The starting design was an 83-residue minibinder that laid the face of its β-sheet against strands of a DUF3244 domain-containing protein from a Chitinophagales bacterium.

Target sequence: MKFFSTLCALFLSVLFSRAQTKILDSFIDWPSGNLTVFLSDSLPVQSVQILIGSAPDSSDLSNQTFSLGTNLTEADNMLILPIGSFSHGDYYMDILVTVEGNTVAEMEYKATYSN

Starting design: DDDDKDKKFFVIVKFPGGSGWAAEYDKDVTGKVKVTINVNGIDVDIEIEVKSSKDVEVTYDEDDLKELEKKGIEPTVKVLEVN

Structure prediction before any mutation:
Amino acid sequence: MKFFSTLCALFLSVLFSRAQTKILDSFIDWPSGNLTVFLSDSLPVQSVQILIGSAPDSSDLSNQTFSLGTNLTEADNMLILPIGSFSHGDYYMDILVTVEGNTVAEMEYKATYSN
Amino acid sequence: DDDDKDKKFFVIVKFPGGSGWAAEYDKDVTGKVKVTINVNGIDVDIEIEVKSSKDVEVTYDEDDLKELEKKGIEPTVKVLEVN
């Protein structure tokens, strides 16, 4: 924005002065069917959506949402989510985290369940 | 934000195509723990010694390590520092 560009820069600075929640890492423990998600802070997680696809940019295999107060029982830097059993194969993961007072954080990655 | 009160880190041991283990540590906490992780039907005994976020030592049982090598499984150790 050209209108008050100095003010806009300061405003954006203030908006980003707080560390925003990020997903630092994630892994699946295939035998237990649990997905672990590591967050950059311990702010209460409002919801986590897990999309699993057989190909990039698909969610044909799973679309699950874990919500605070229902099936998301504790806010922490580490979340353990029971996503269920899967066969050996390649999977395309998309994890979306909504945290109170923060924007949605997202992580995408390919996961392989090997023999 | 100048809030430095709750510095934490995670120690993560994970195996490709398999399981993992993780634990949370405060910045001043040290410890040694022994755990067993089932990886593709193999019970892998692991000792994790944490002295700081920059000094983590993971030791695998030699026999279990040989079984992992036969299957081409290489563990990964990560340390994640959080605010």

The binder's F10, I12, A22 and L80 all met target F38. F10 also reached target N77 and M78, I12 reached F27, and L80 reached L24. Beside this hydrophobic patch, binder K14 and K78 formed salt bridges with target D25, while binder V82 rested against target N77.

Every structure and outcome here was computed, and no binding was measured. Each variant was made from the template, the best design up to that point, and compared with it.

## Variant 1: G17Y+N83Y

G17Y+N83Y gave a loss in predicted affinity. Binder G17, in a loop, had only grazed target W30 and T112, and the terminal N83 had no lasting contact. The model could not place the variant reliably. A tyrosine may have crowded the loop, though either mutation could have been responsible.

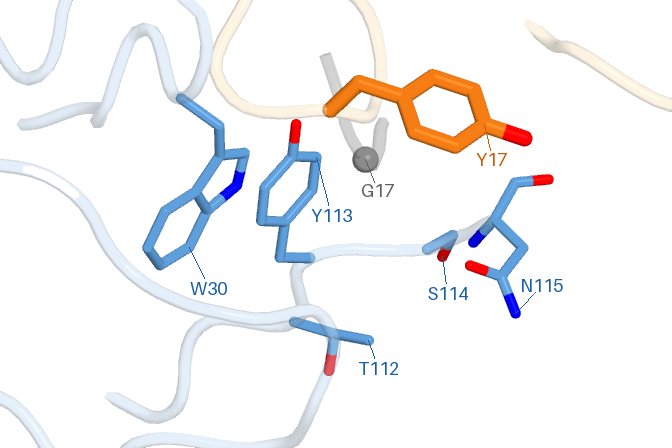
G17Y laid onto the template's pose near target W30 and T112, with the old side chain gray, the new one orange and target residues blue. In every panel, a dashed line is a polar contact in that particular model; some don't hold up in repeat predictions, and the text doesn't count them.

## Variant 2: S19K+K66D

For S19K+K66D, the modelled affinity declined. Neither S19, in the binder's second strand, nor K66, in its second helix, had steadily touched the target. The variant's pose was uncertain, and the contacts offered no explanation.

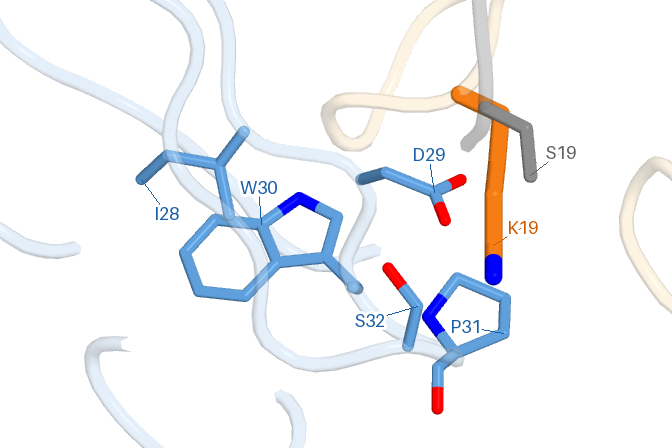
S19K superposed on the template's pose, near target D29 and W30.

## Variant 3: I12N

In this model, I12N left the binder much worse at binding, with no dependable pose. I12, on the first strand, had packed against target F27 and F38. Asparagine is similar in size but polar, and its amide would probably give up water for little return against those rings.

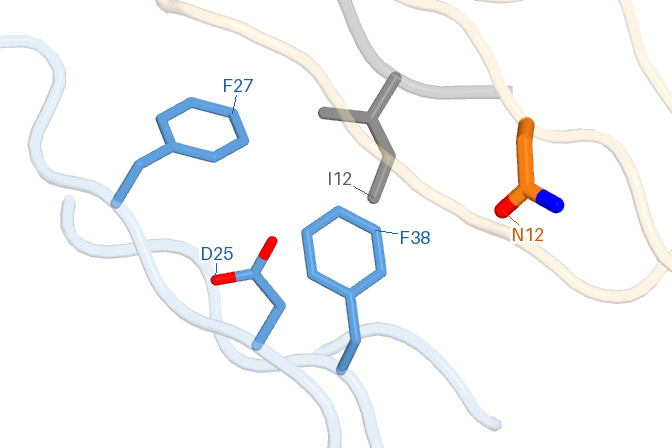
I12N set onto the template's pose, beside target F27 and F38.

## Variant 4: K78Y+N83S

The predicted consequence of K78Y+N83S was a weaker complex. K78, on the binder's sixth strand, had lain against target D25 and paired with its charge, whereas N83 had no stable partner. No clear pose emerged. Tyrosine cannot form that salt bridge, a plausible cost, although it was not tested alone.

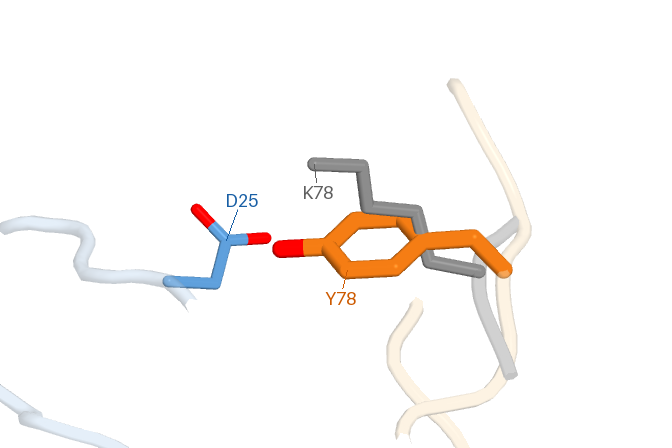
K78Y overlaid on the template's pose, next to target D25.

## Variant 5: G17D+A23I

G17D+A23I brought a gain in predicted affinity and became the template. Where the binder's glycine had merely brushed the target, D17 hydrogen-bonded to W30 and made a main-chain hydrogen bond with T112. Position 23, in the second strand, stayed out of steady contact. Anchoring the loop may have helped, but an indirect contribution from isoleucine, which suits β-strands, was also possible.

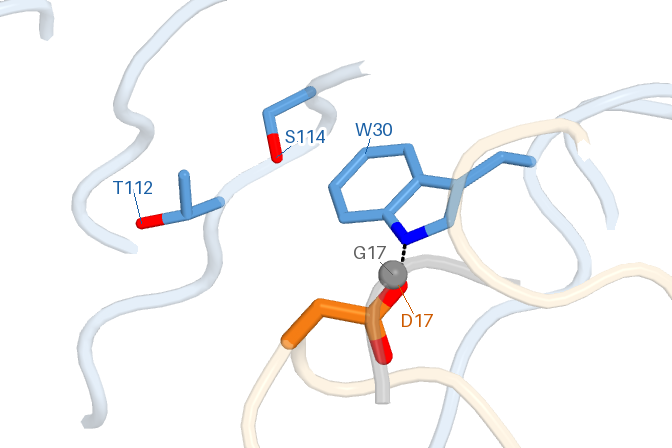
G17D with target W30, T112 and S114.

## Variant 6: A22I

With A22I, the computed affinity fell. In the template, this second-strand alanine packed against target F27 and F38, and with isoleucine the pose became unreliable. Both residues are hydrophobic, so I suspect there was too little room for a larger, branched side chain.

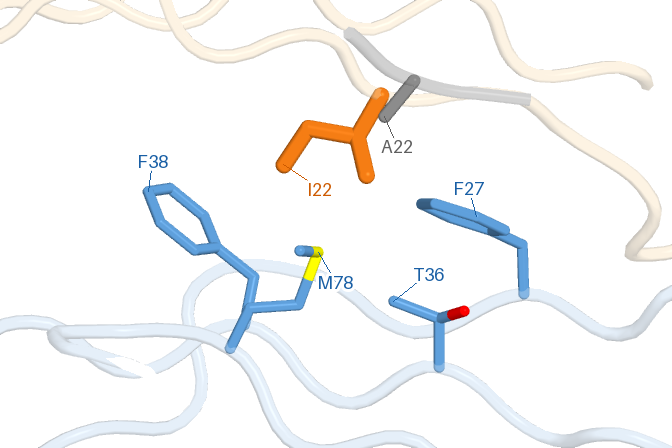
A22I with target F27, T36, F38 and M78.

## Variant 7: D17Y+A22M

D17Y+A22M appeared to make the modelled binder far poorer at holding the target, and no trustworthy pose remained. Tyrosine replaced the loop residue bonded to target W30 and T112, while methionine added bulk opposite target F27 and F38. The result fitted the idea that position 22 was cramped, but could not separate the two mutations.

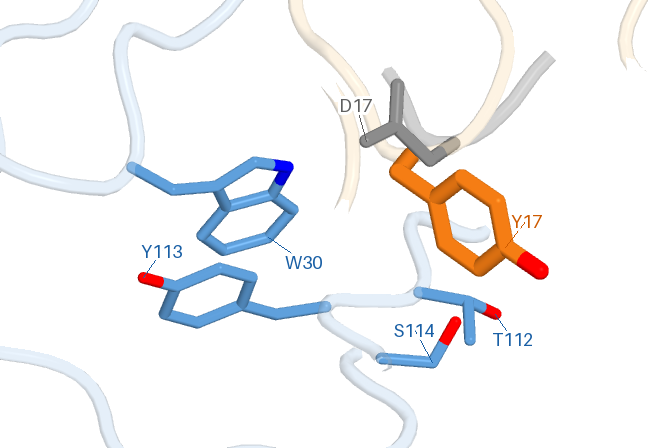
D17Y placed on the template's pose, near target W30 and T112.

## Variant 8: V82Q

The effect of V82Q on complex formation was predicted to be unfavorable. V82, at the end of the binder's sixth strand, had packed against target N77. Glutamine can in principle hydrogen-bond with asparagine, but the model found no convincing pose. A compact nonpolar side chain probably fitted this edge better than a flexible polar one.

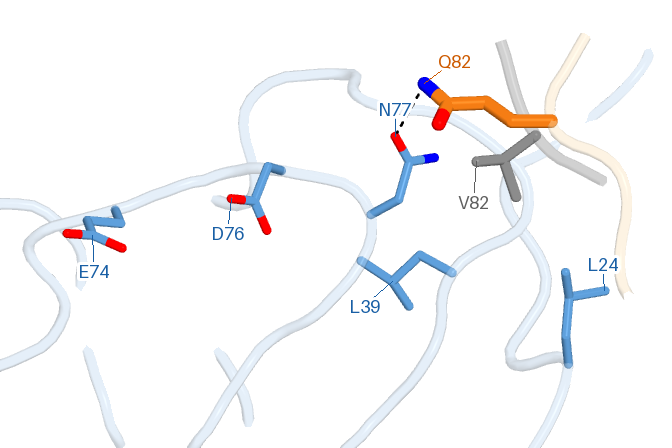
V82Q with target L24, D76 and N77.

## Variant 9: K14L+K71E

K14L+K71E produced a large loss in predicted affinity. Binder K14 had lain against target D25, forming a salt bridge with it and a hydrogen bond to the S26 backbone. K71, in the binder's second helix, had bonded to the backbone of target N115. Neither leucine nor glutamate can replace a lysine's positive, hydrogen-donating tip, which may explain why the pose became uncertain.

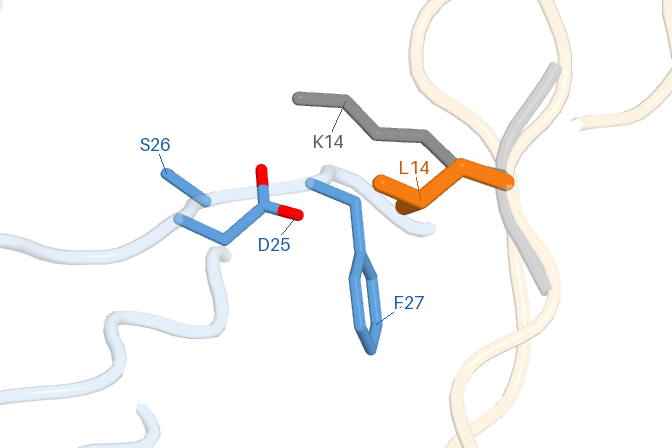
K14L superposed on the template's pose, beside target D25, S26 and F27.

## Variant 10: G18Q

For G18Q, the modelled affinity improved, and the mutation was carried forward. This second-strand position kept its main-chain hydrogen bond with target I28, and the glutamine added packing against target Y109 and A111. Binder F10 also picked up contact with target N77, and K14 with target F27. The side chain seems to have reached surface that glycine left unused.

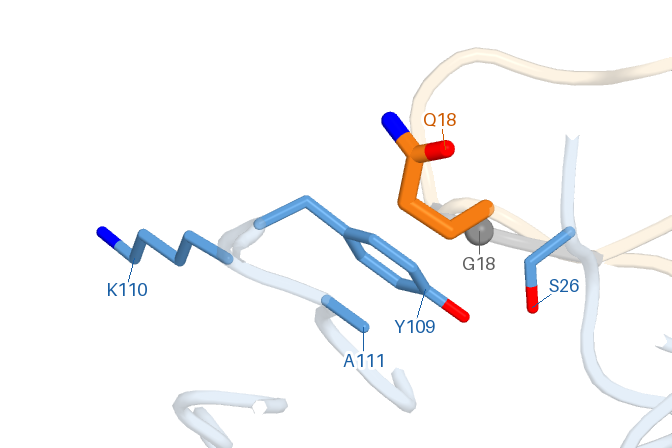
G18Q with target S26, Y109 and A111.

## Variant 11: I12F+D17S

In the model, I12F+D17S left binding much weaker, without a credible pose. Phenylalanine kept binder position 12 hydrophobic but may have been too bulky against target F27 and F38. Serine replaced the aspartate bonded to target W30 and T112, so the loop could equally have been the cause.

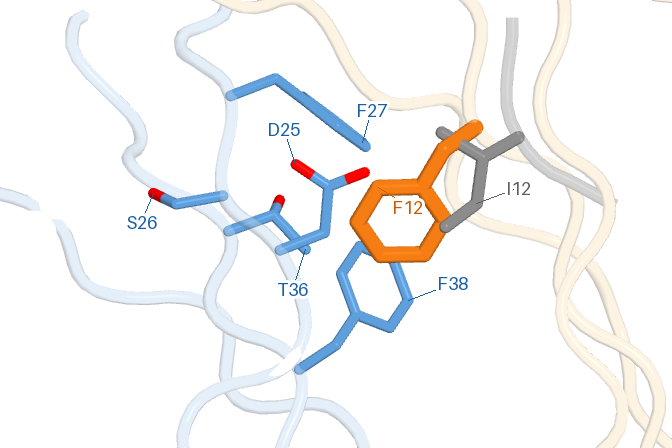
I12F overlaid on the template's pose, facing target F27 and F38.

## Variant 12: D17G+N83S

The predicted result of D17G+N83S was a much stronger complex, which became the template. The restored glycine traded the aspartate's bonds to target W30 and T112 for a main-chain hydrogen bond with target S114. Binder Q18 let go of target I28, Y109 and A111, bonding instead to the backbones of W30 and S114, and binder S19 settled against target D29. At the binder's terminus, N83 had only skimmed target S40, S42 and N77, whereas the S83 backbone hydrogen-bonded to N77.

Glycine's flexibility may have allowed this rearrangement now that Q18 was present, but the gain belonged to the pair of mutations.

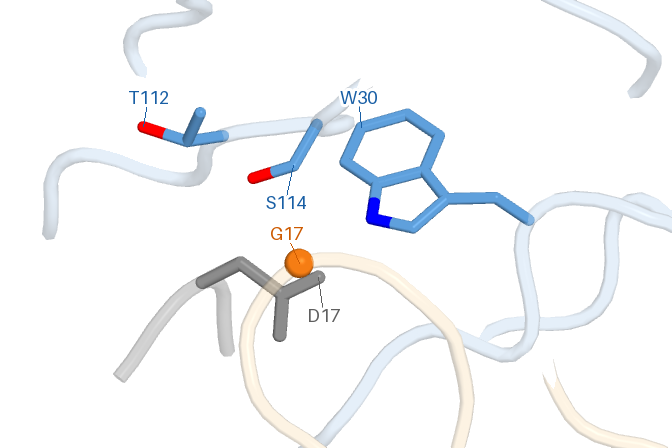
D17G with target W30, T112 and S114.

## Variant 13: E24M+L80K

E24M+L80K led to a steep drop in predicted affinity and an unresolved pose. Binder E24, on the second strand, had sat against the like charge of target D76, so methionine might have offered relief. Lysine, however, put a charge where binder L80 had packed on target L24 and F38. Disrupting that hydrophobic contact seemed the likelier cost, though neither mutation was isolated.

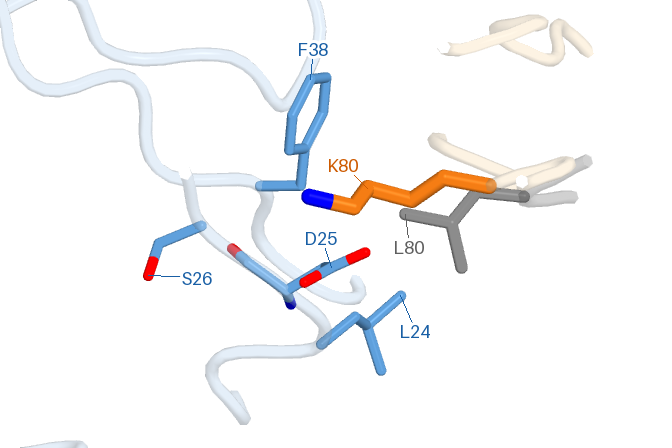
L80K laid onto the template's pose, near target L24 and F38.

## Variant 14: T76S

With T76S, the computed affinity rose, and this became the template. Neither threonine nor serine at this position in the binder's sixth strand touched the target steadily. Elsewhere, binder S83 gained a main-chain hydrogen bond with target S40, and binder A22 lost contact with target F27. The effect was presumably indirect, and the contacts did not establish its cause.

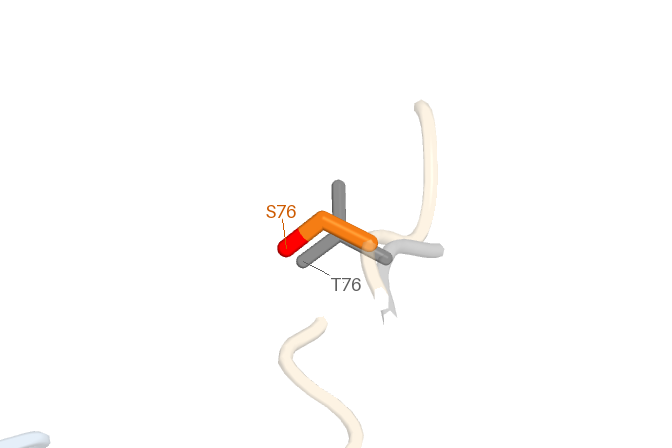
T76S, with no target residue close enough to be drawn.

## Variant 15: S19M+G20I

S19M+G20I appeared, in the model, to leave the binder far less able to bind. On its second strand, S19 had packed against target D29, and G20 had lightly touched target F27 and I28. The variant could not be placed with confidence. Larger side chains may have pushed this strand away from the target.

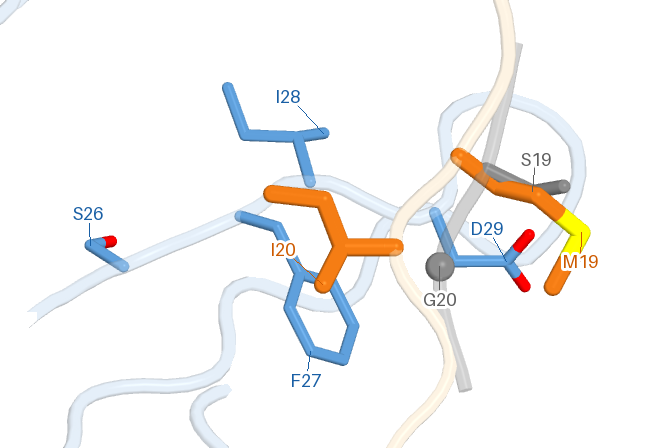
G20I and S19M set onto the template's pose, along target F27, I28 and D29.

## Variant 16: G17P+K78R

The predicted consequence of G17P+K78R was a much weaker complex. Binder R78 kept the packing and salt bridge with target D25 and added a hydrogen bond to the target L24 backbone. P17 packed on target S114 and bonded through its backbone to W30, but glycine's main-chain bond with S114 was gone. Proline is rigid and has no amide hydrogen, so it may have suited the loop poorly, although arginine could not be cleared.

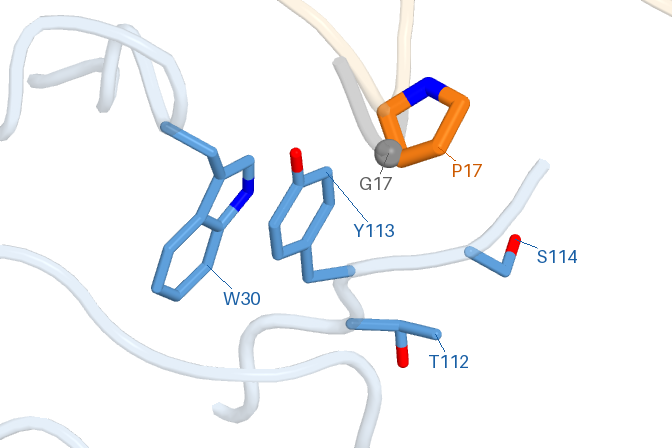
G17P with target W30, T112 and S114.

## The resulting design

The best design was variant 14, which carried G18Q+A23I+T76S+N83S, with position 17 back to glycine. It had a confidently modelled interface and was predicted to bind far better than the start.

Final design: DDDDKDKKFFVIVKFPGQSGWAIEYDKDVTGKVKVTINVNGIDVDIEIEVKSSKDVEVTYDEDDLKELEKKGIEPSVKVLEVS

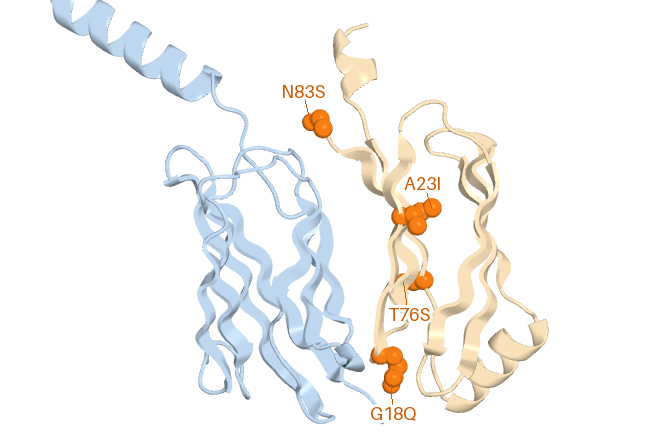
The whole final complex, with the target pale blue, the binder pale orange and side chains that differ from the start as orange spheres.

## What this target wants

The predictions favor a closely fitted hydrophobic face over target F38, F27 and L24, built from binder F10, I12, A22 and L80, although F10 was never varied. Single mutations argued against a polar residue at 12, extra bulk at 22, and glutamine in place of the valine at 82 that meets target N77. Paired mutations also cautioned against a ring at 12 and a charge at 80.

Beside that face, the predictions favor lysines at binder positions 14 and 78 to pair with target D25, though their replacements were only tested in pairs. Near target W30 and S114, they favor a flexible G17, a Q18 that can hydrogen-bond to the target's backbone, and small residues at 19 and 20. Aspartate at 17 served in earlier templates, while tyrosine, serine and proline there appeared only in variants predicted to be weaker. The best model also had serine at binder position 83, bonded through its main chain to target S40, and serine at 76, away from the interface.